Engineer: The target is a siderophore-interacting protein from Cellulomonas, possibly just one domain of it: MGPGGGYTPDLTADHHLLAGDASALPAIAVSLERLGDAATGVAVIEVADRSEEVALHVPDGIALRWVHADGAPPGARLVEAVRALPWPDGRVHAFVHGEAGSVRELRRYLRVERGMAKEDLSISGYWRLGADDEGWRAGKRDWLRGIEDAETAAGLD

The starting design is a 94-residue minibinder: ALEEFQRALARVRGNPEKEYLLLKRLFVKFVKKFEASTDPALRAAYRNALEHIIRHFFYLKRRGLLSEHQARVFAGNVEFFGFGDLFERVARQQ

The two are predicted to dock like this:
């Protein structure tokens, strides 16, 4: 992860949500370091099973929740876990990175069901089930356009 | 745990904004410690510290030192982490 990863946590938010799969672990770790002691919230990370949990430096105000896929499709348990969270009062900033399908579903949930503003989301697909890295890079622009088109059709900015 | 809270509070006492942020941060820290412990004595100690944090929240609120937004966010945070029953018990004692 280079210093120009494009993510700067909004330290003015009342609550922080970080959600991702194992591919997002380096980005989540950097985000947690940048949040520091000023933030409260939760990080939800899907890994294949307990043996893939890793040590992270987590600020005092952030709770870390591991989710184990245990053979489920990538991101399915992550989506389930995020949807099951109680919703906090106040302004939420969300960092959601990982497999493209799960990230798209979580963006829809956060934008449509929870009414989060686009500015309060840092969302990126890192890979796609069924695609190699070259295939994903080739399709990512269309993937992003599809998301934006759906949000425009739903009346969102 | 309680001793840690009292020392940290002493460093920021008189600054309501910093006191508020401390309450939010240490609440989550002690919830994490409570959840990680299987020792009943440690769990009781962390729960006691959480109770004192909530009591200080109500102290600030009674004195008009928290905005309505801050009060709502803190109460929601307590509920988010599963301590709504403790919050309501302390509220009834105010």

Where do they meet?

Analyst: On a patch of target strands and loops. From binder helix 2, K24 hydrogen-bonds to target D14 and T40, R25 and K29 form salt bridges with D60, V28 rests on T40, G61 and I62, and K32 hydrogen-bonds to the backbone of P59, D60 and I62. From binder helix 4, H69 and V73 meet target D14, R72 meets D89, F80 lies against H15, V42, L85, P86 and P88, and F81 touches A63. Every structure and binding effect here is computed, not measured.

Engineer: What does F34→Y/D39→S/E79→D do?

Analyst: The modelled interaction is essentially unchanged. These binder positions, in helix 2, a loop and helix 4, have no steady target contact before or after. The starting sequence remains the working design.

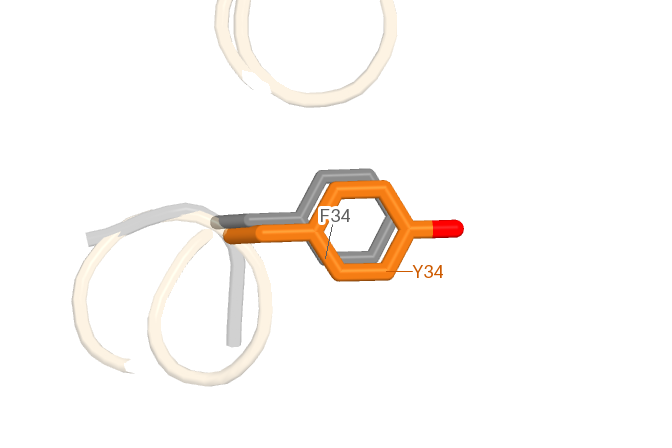
Binder edit F34→Y, with no target residue near enough to draw; close-ups show old side chains in gray, new ones in orange and target residues in blue. Only one of the repeated predictions is pictured each time, with dashes for its possible hydrogen bonds; the description keeps to bonds found in a majority of the models.

Engineer: And K33→R/A36→E/E79→D?

Analyst: The predicted effect is positive, and this variant becomes the working design. Neither the two helix 2 positions nor position 79 holds a contact with the target in either form, so contacts don't explain the gain.

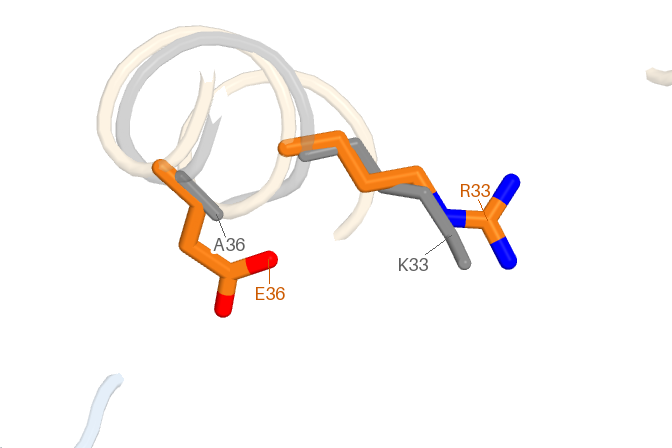
Binder edits K33→R/A36→E, with no target residue near enough to draw.

Engineer: What about F57→H/N77→L?

Analyst: The modelled interaction gets stronger, and both edits are carried forward. On helix 4, N77 only grazes target H15 and T40, whereas leucine packs against both. Target H15 also gains binder V73 and loses F80, while binder V28 leaves target I62. A nonpolar side chain plausibly fits better against the histidine ring and threonine methyl, though F57→H, in helix 3 and out of contact, may contribute.

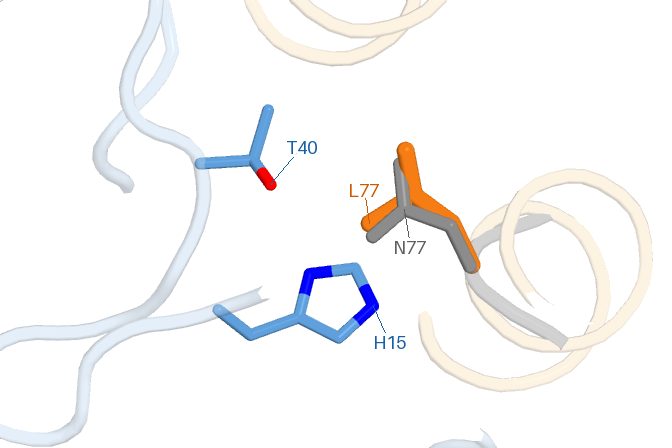
Binder edit N77→L beside target H15 and T40.

Engineer: How does R25→K/V28→R/V73→R fare?

Analyst: The predicted effect is strongly negative, with no reliable bound arrangement. In the working design, R25 reaches target D37 and D60, V28 sits on T40 and G61, and V73 on D14 and H15. Long, charged arginines may not fit where the compact valines do, even with acidic residues nearby. The edits aren't kept.

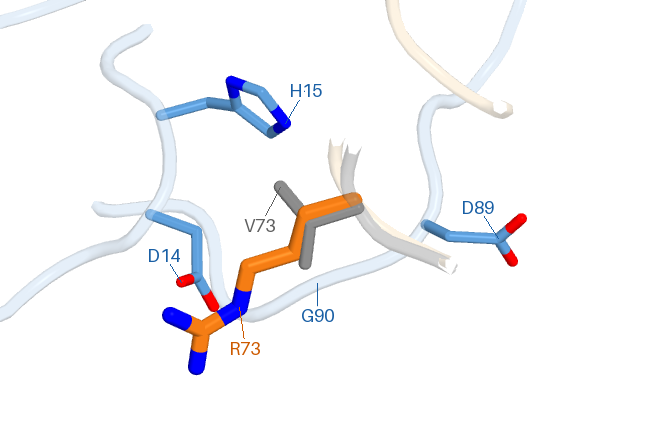
Binder edit V73→R, overlaid on the working design's pose, with target D14, H15, D89 and G90.

Engineer: What happens with R11→A/L22→V/L77→N?

Analyst: The modelled interaction gets much weaker, so the working design stands. Back at 77, asparagine again only brushes target H15 and T40, and the neighboring contact shifts reverse. That supports a role for leucine. Positions 11 and 22 make no steady target contact, but their edits could affect the binder's fold.

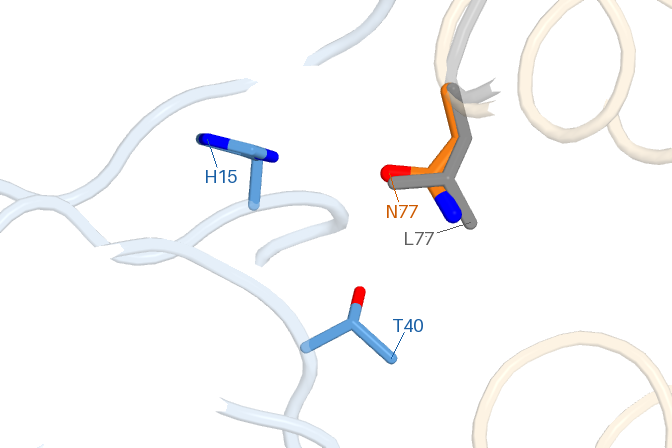
Binder edit L77→N beside target H15 and T40.

Engineer: And L21→S/H69→R/V73→S?

Analyst: This variant is predicted to be far weaker and is dropped. L21, on helix 2, scarcely reaches target A38, but H69 hydrogen-bonds to D14 and V73 covers D14 and H15. Serine offers less nonpolar surface, and arginine may not reproduce histidine's geometry. Without a dependable pose, that remains inference.

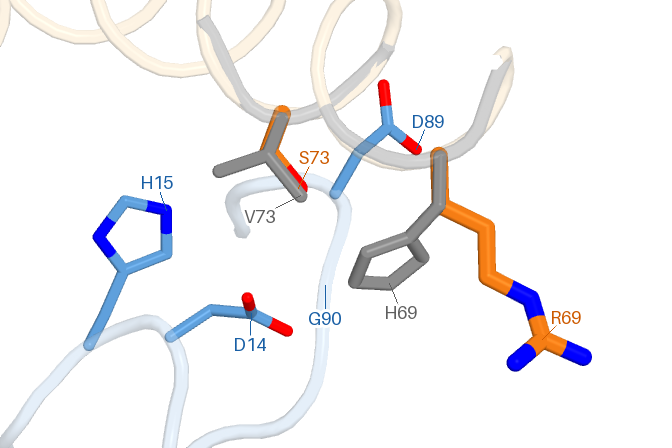
Binder edits H69→R/V73→S, overlaid on the working design's pose, with target D14, H15, D89 and G90.

Engineer: What comes of L21→A/F81→Q?

Analyst: A large negative effect is predicted, and the complex becomes uncertain. F81 lies on A63 in a target strand, and polar glutamine probably replaces that ring poorly. Shortening L21 gives up little target contact, though it could disturb the binder itself. Neither edit stays.

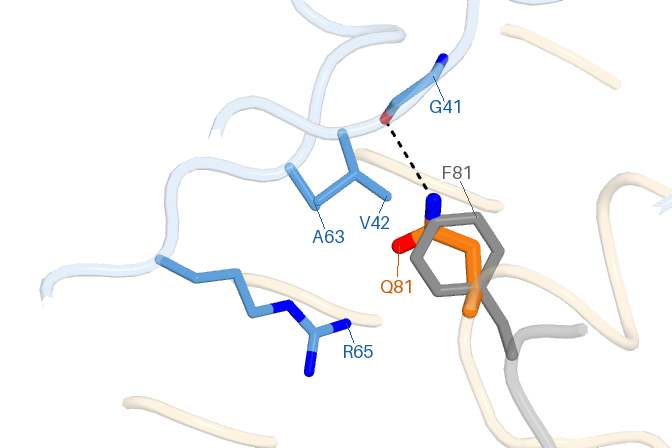
Binder edit F81→Q with target G41, V42, A63 and R65.

Engineer: How about K32→R/V73→F?

Analyst: The modelled interaction weakens sharply, with no clear docking, and the variant is set aside. Lysine's compact ammonium group bonds to the backbone of target P59, D60 and I62. Arginine keeps the charge, but its broad, flat tip may not suit that arrangement. Phenylalanine might also crowd target D14 and H15.

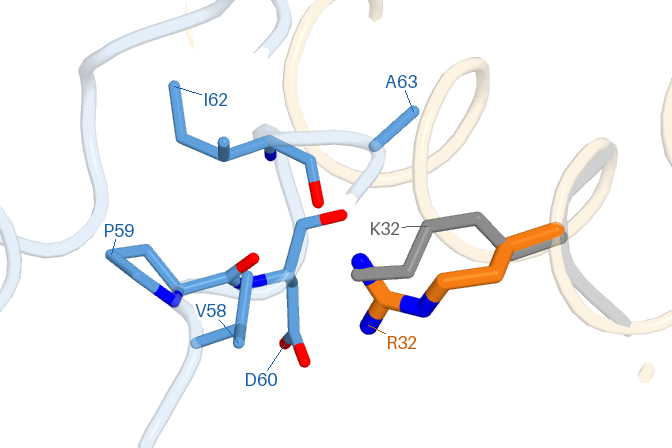
Binder edit K32→R, overlaid on the working design's pose, with target V58, P59, D60, I62 and A63.

Engineer: What does V28→M/K32→M/V73→K give?

Analyst: A much weaker modelled interaction, so the working design is unchanged. Methionine at 32 could imitate lysine's packing on target I62 and A63, but cannot donate its hydrogen bonds. Both valines also give way to longer chains. No credible pose emerges to separate these possibilities.

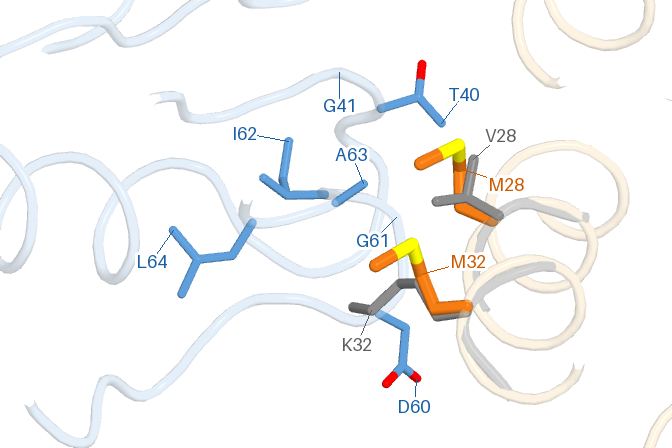
Binder edits V28→M/K32→M, overlaid on the working design's pose, with target T40, G41 and D60 through L64.

Engineer: And R25→Y/L77→N?

Analyst: The predicted effect is heavily negative, the binder's placement is unresolved, and the pair is discarded. Tyrosine cannot form R25's salt bridge to target D60, and asparagine probably forfeits leucine's packing on H15 and T40. Either could matter.

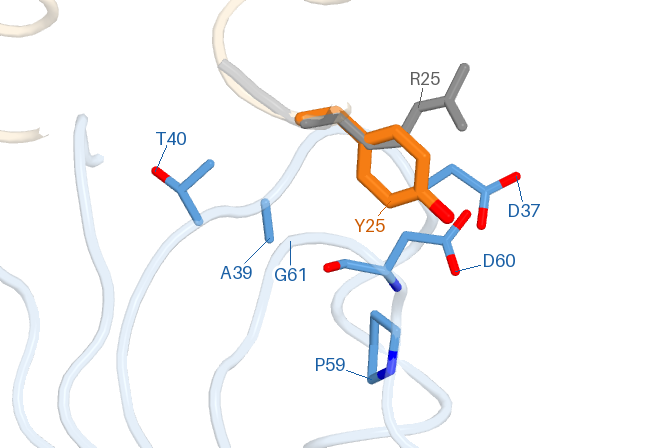
Binder edit R25→Y, overlaid on the working design's pose, with target D37, A39, T40, P59, D60 and G61.

Engineer: What about K18→A/L26→D/A45→E?

Analyst: The modelled interaction strengthens, making this the working design. These positions in helices 2 and 3 have no steady target contact before or after. Elsewhere, binder K24 stops packing on target T40 and R25 loses its salt bridge with D60. Contacts don't account for the improvement, but that bridge appears dispensable.

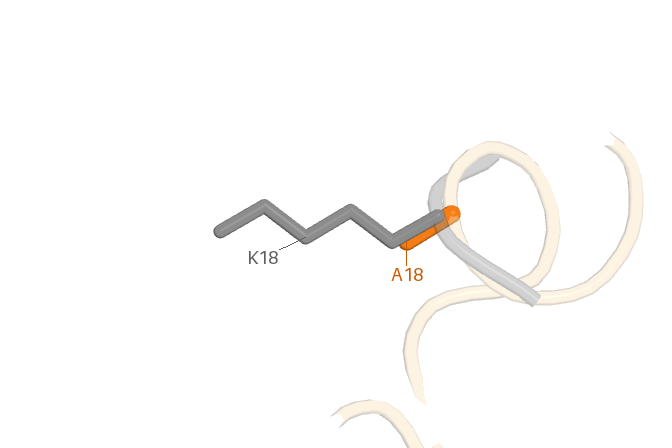
Binder edit K18→A, with no target residue near enough to draw.

Engineer: How does T38→D/F80→Y turn out?

Analyst: The predicted effect is negative, and the edits are left behind. F80 now nestles among target V42, L85, P86, W87 and P88, and tyrosine keeps these except L85. Its hydroxyl may be unwelcome in such nonpolar surroundings, although the loop edit at 38, which makes no steady contact, could share responsibility.

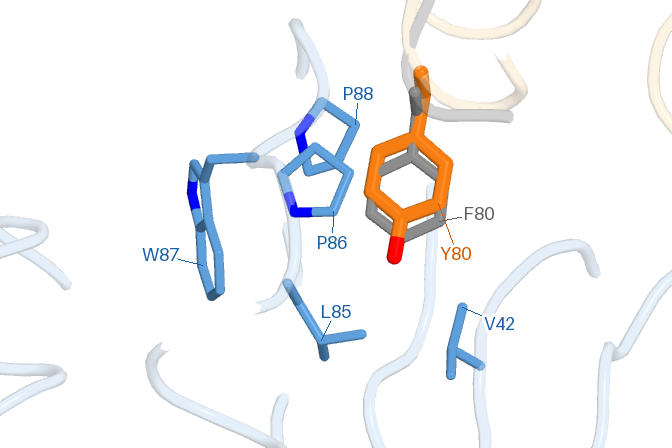
Binder edit F80→Y with target V42, L85, P86, W87 and P88.

Engineer: And V28→Y/R72→Y?

Analyst: The modelled interaction gets far weaker, with no settled pose, so neither is adopted. V28 fits against target T40, G61 and I62, where a large ring may lack room. Tyrosine at 72 also removes a positive charge beside target D89.

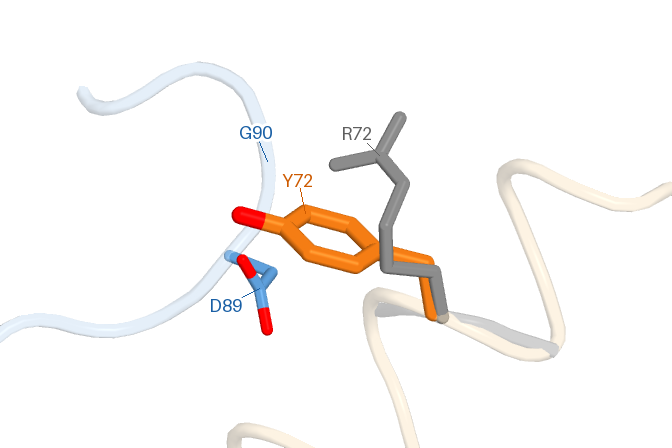
Binder edit R72→Y, overlaid on the working design's pose, with target D89 and G90.

Engineer: What follows from R25→T/V73→Y/F81→Y?

Analyst: A steep predicted loss, and the working design stays. Threonine may be too short to reach target D60, tyrosine at 73 adds bulk over D14 and H15, and tyrosine at 81 brings a hydroxyl near A63. The bound geometry is too uncertain to say which matters.

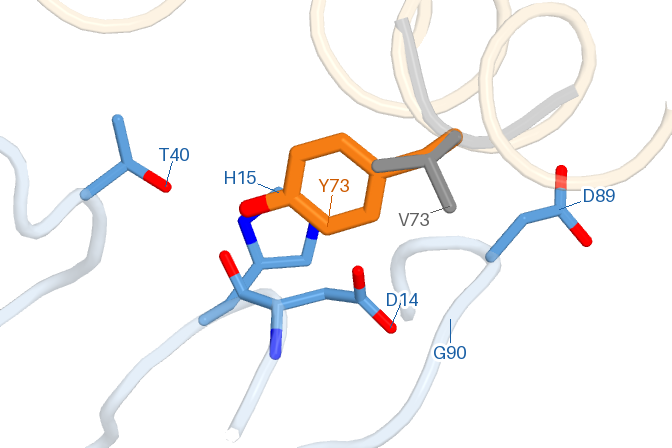
Binder edit V73→Y, overlaid on the working design's pose, with target D14, H15, T40, D89 and G90.

Engineer: How about F34→Y/A71→V/G76→S?

Analyst: The predicted effect is about neutral, and the variant isn't kept. On helix 4, G76 hardly touches target D89, while serine packs on P88 and D89 and hydrogen-bonds to the D89 backbone. Binder R72 loses its D89 contact, however, so one contact may simply replace another. Positions 34 and 71 stay out of contact.

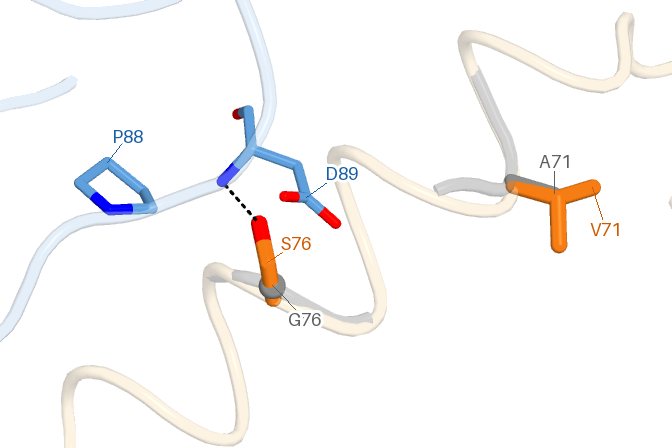
Binder edits A71→V/G76→S with target P88 and D89.

Engineer: And K32→M/R72→M/F81→Y?

Analyst: The modelled interaction is greatly weakened, no trustworthy complex forms, and the variant is dropped. The methionines remove K32's means of bonding to the target backbone and R72's charge near D89, while the ring on target A63 becomes more polar. The cause can't be assigned to one edit.

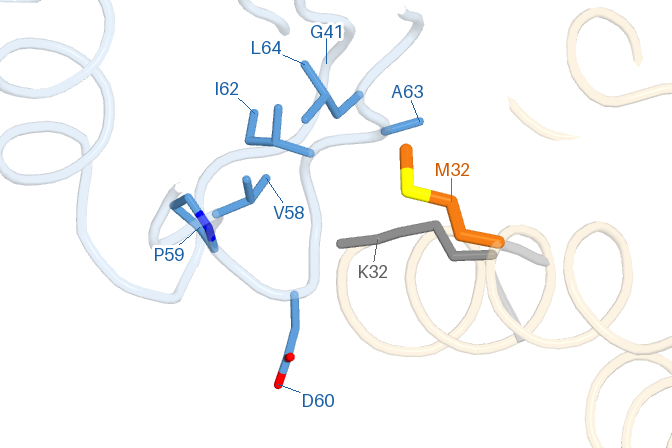
Binder edit K32→M, overlaid on the working design's pose, with target G41, V58, P59, D60 and I62 through L64.

Engineer: What does V28→A/V73→F/F80→Y do?

Analyst: Its predicted effect is very negative, with the pose in doubt, so it goes no further. Alanine may underfill the space on target T40, G61 and I62, suggesting that 28 needs a close size match. The bulk at 73 and the hydroxyl at 80 are equally possible causes.

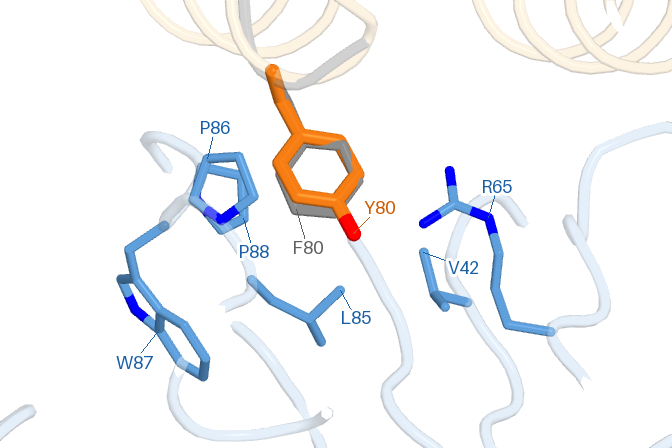
Binder edit F80→Y, overlaid on the working design's pose, with target V42, R65 and L85 through P88.

Engineer: And K32→I/V73→I?

Analyst: The modelled interaction gets much weaker, without a convincing pose, and the working design holds. Isoleucine at 32 cannot donate side-chain hydrogen bonds to target P59, D60 or I62. At 73 it adds just one carbon beside D14 and H15. I suspect the lysine loss more, but the variant doesn't isolate it.

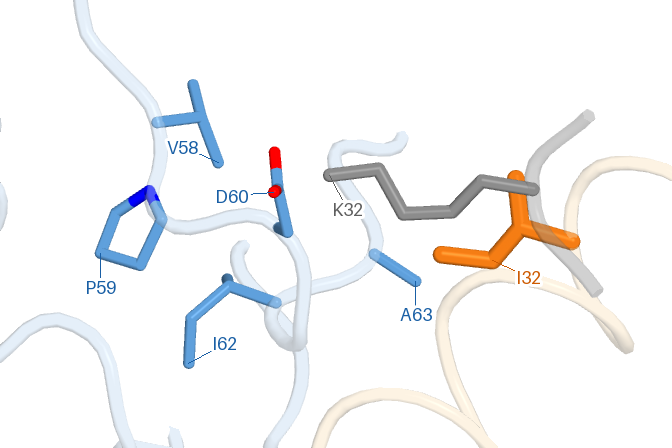
Binder edit K32→I with target V58, P59, D60, I62 and A63.

Engineer: Which design is best overall?

Analyst: The one carrying K18→A/L26→D/K33→R/A36→E/A45→E/F57→H/N77→L/E79→D. Its interface is confidently modelled and predicted to be far stronger than the starting one: ALEEFQRALARVRGNPEAEYLLLKRDFVKFVKRFEESTDPALRAEYRNALEHIIRHHFYLKRRGLLSEHQARVFAGLVDFFGFGDLFERVARQQ

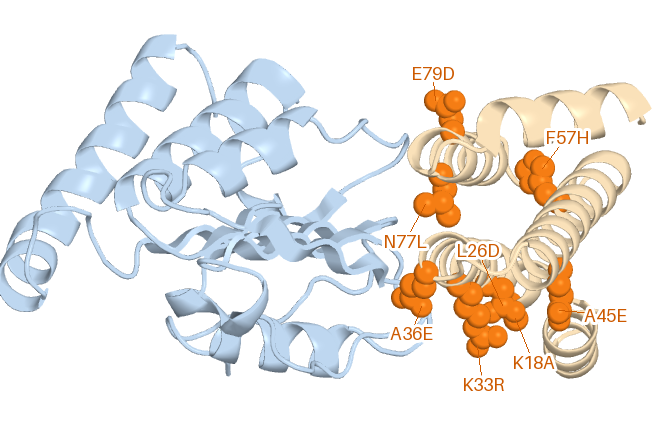
The whole final complex, with the target pale blue, the binder pale orange and side chains that differ from the start as orange spheres.

Engineer: What does this target want from a binder?

Analyst: The predictions favor two helices combining snug nonpolar packing with well-placed hydrogen bonds. On binder helix 2, they favor lysine at 32 for the target backbone at P59, D60 and I62, and valine at 28 against T40, G61 and I62. K24 bonds to the target's D14 backbone, while R25 and K29 lie against D60.

On binder helix 4, they favor valine at 73 and leucine at 77 around target H15, phenylalanine at 80 among V42 and L85 through P88, and phenylalanine at 81 on A63. H69 bonds to target D14, and R72 rests on D89.

They argue against replacing K32, resizing either valine, or making 77, 80 or 81 more polar. Those edits always come with others, so each preference is an inference. Positions outside the interface also deserve attention: of the retained edits, only N77→L is in steady contact with the target.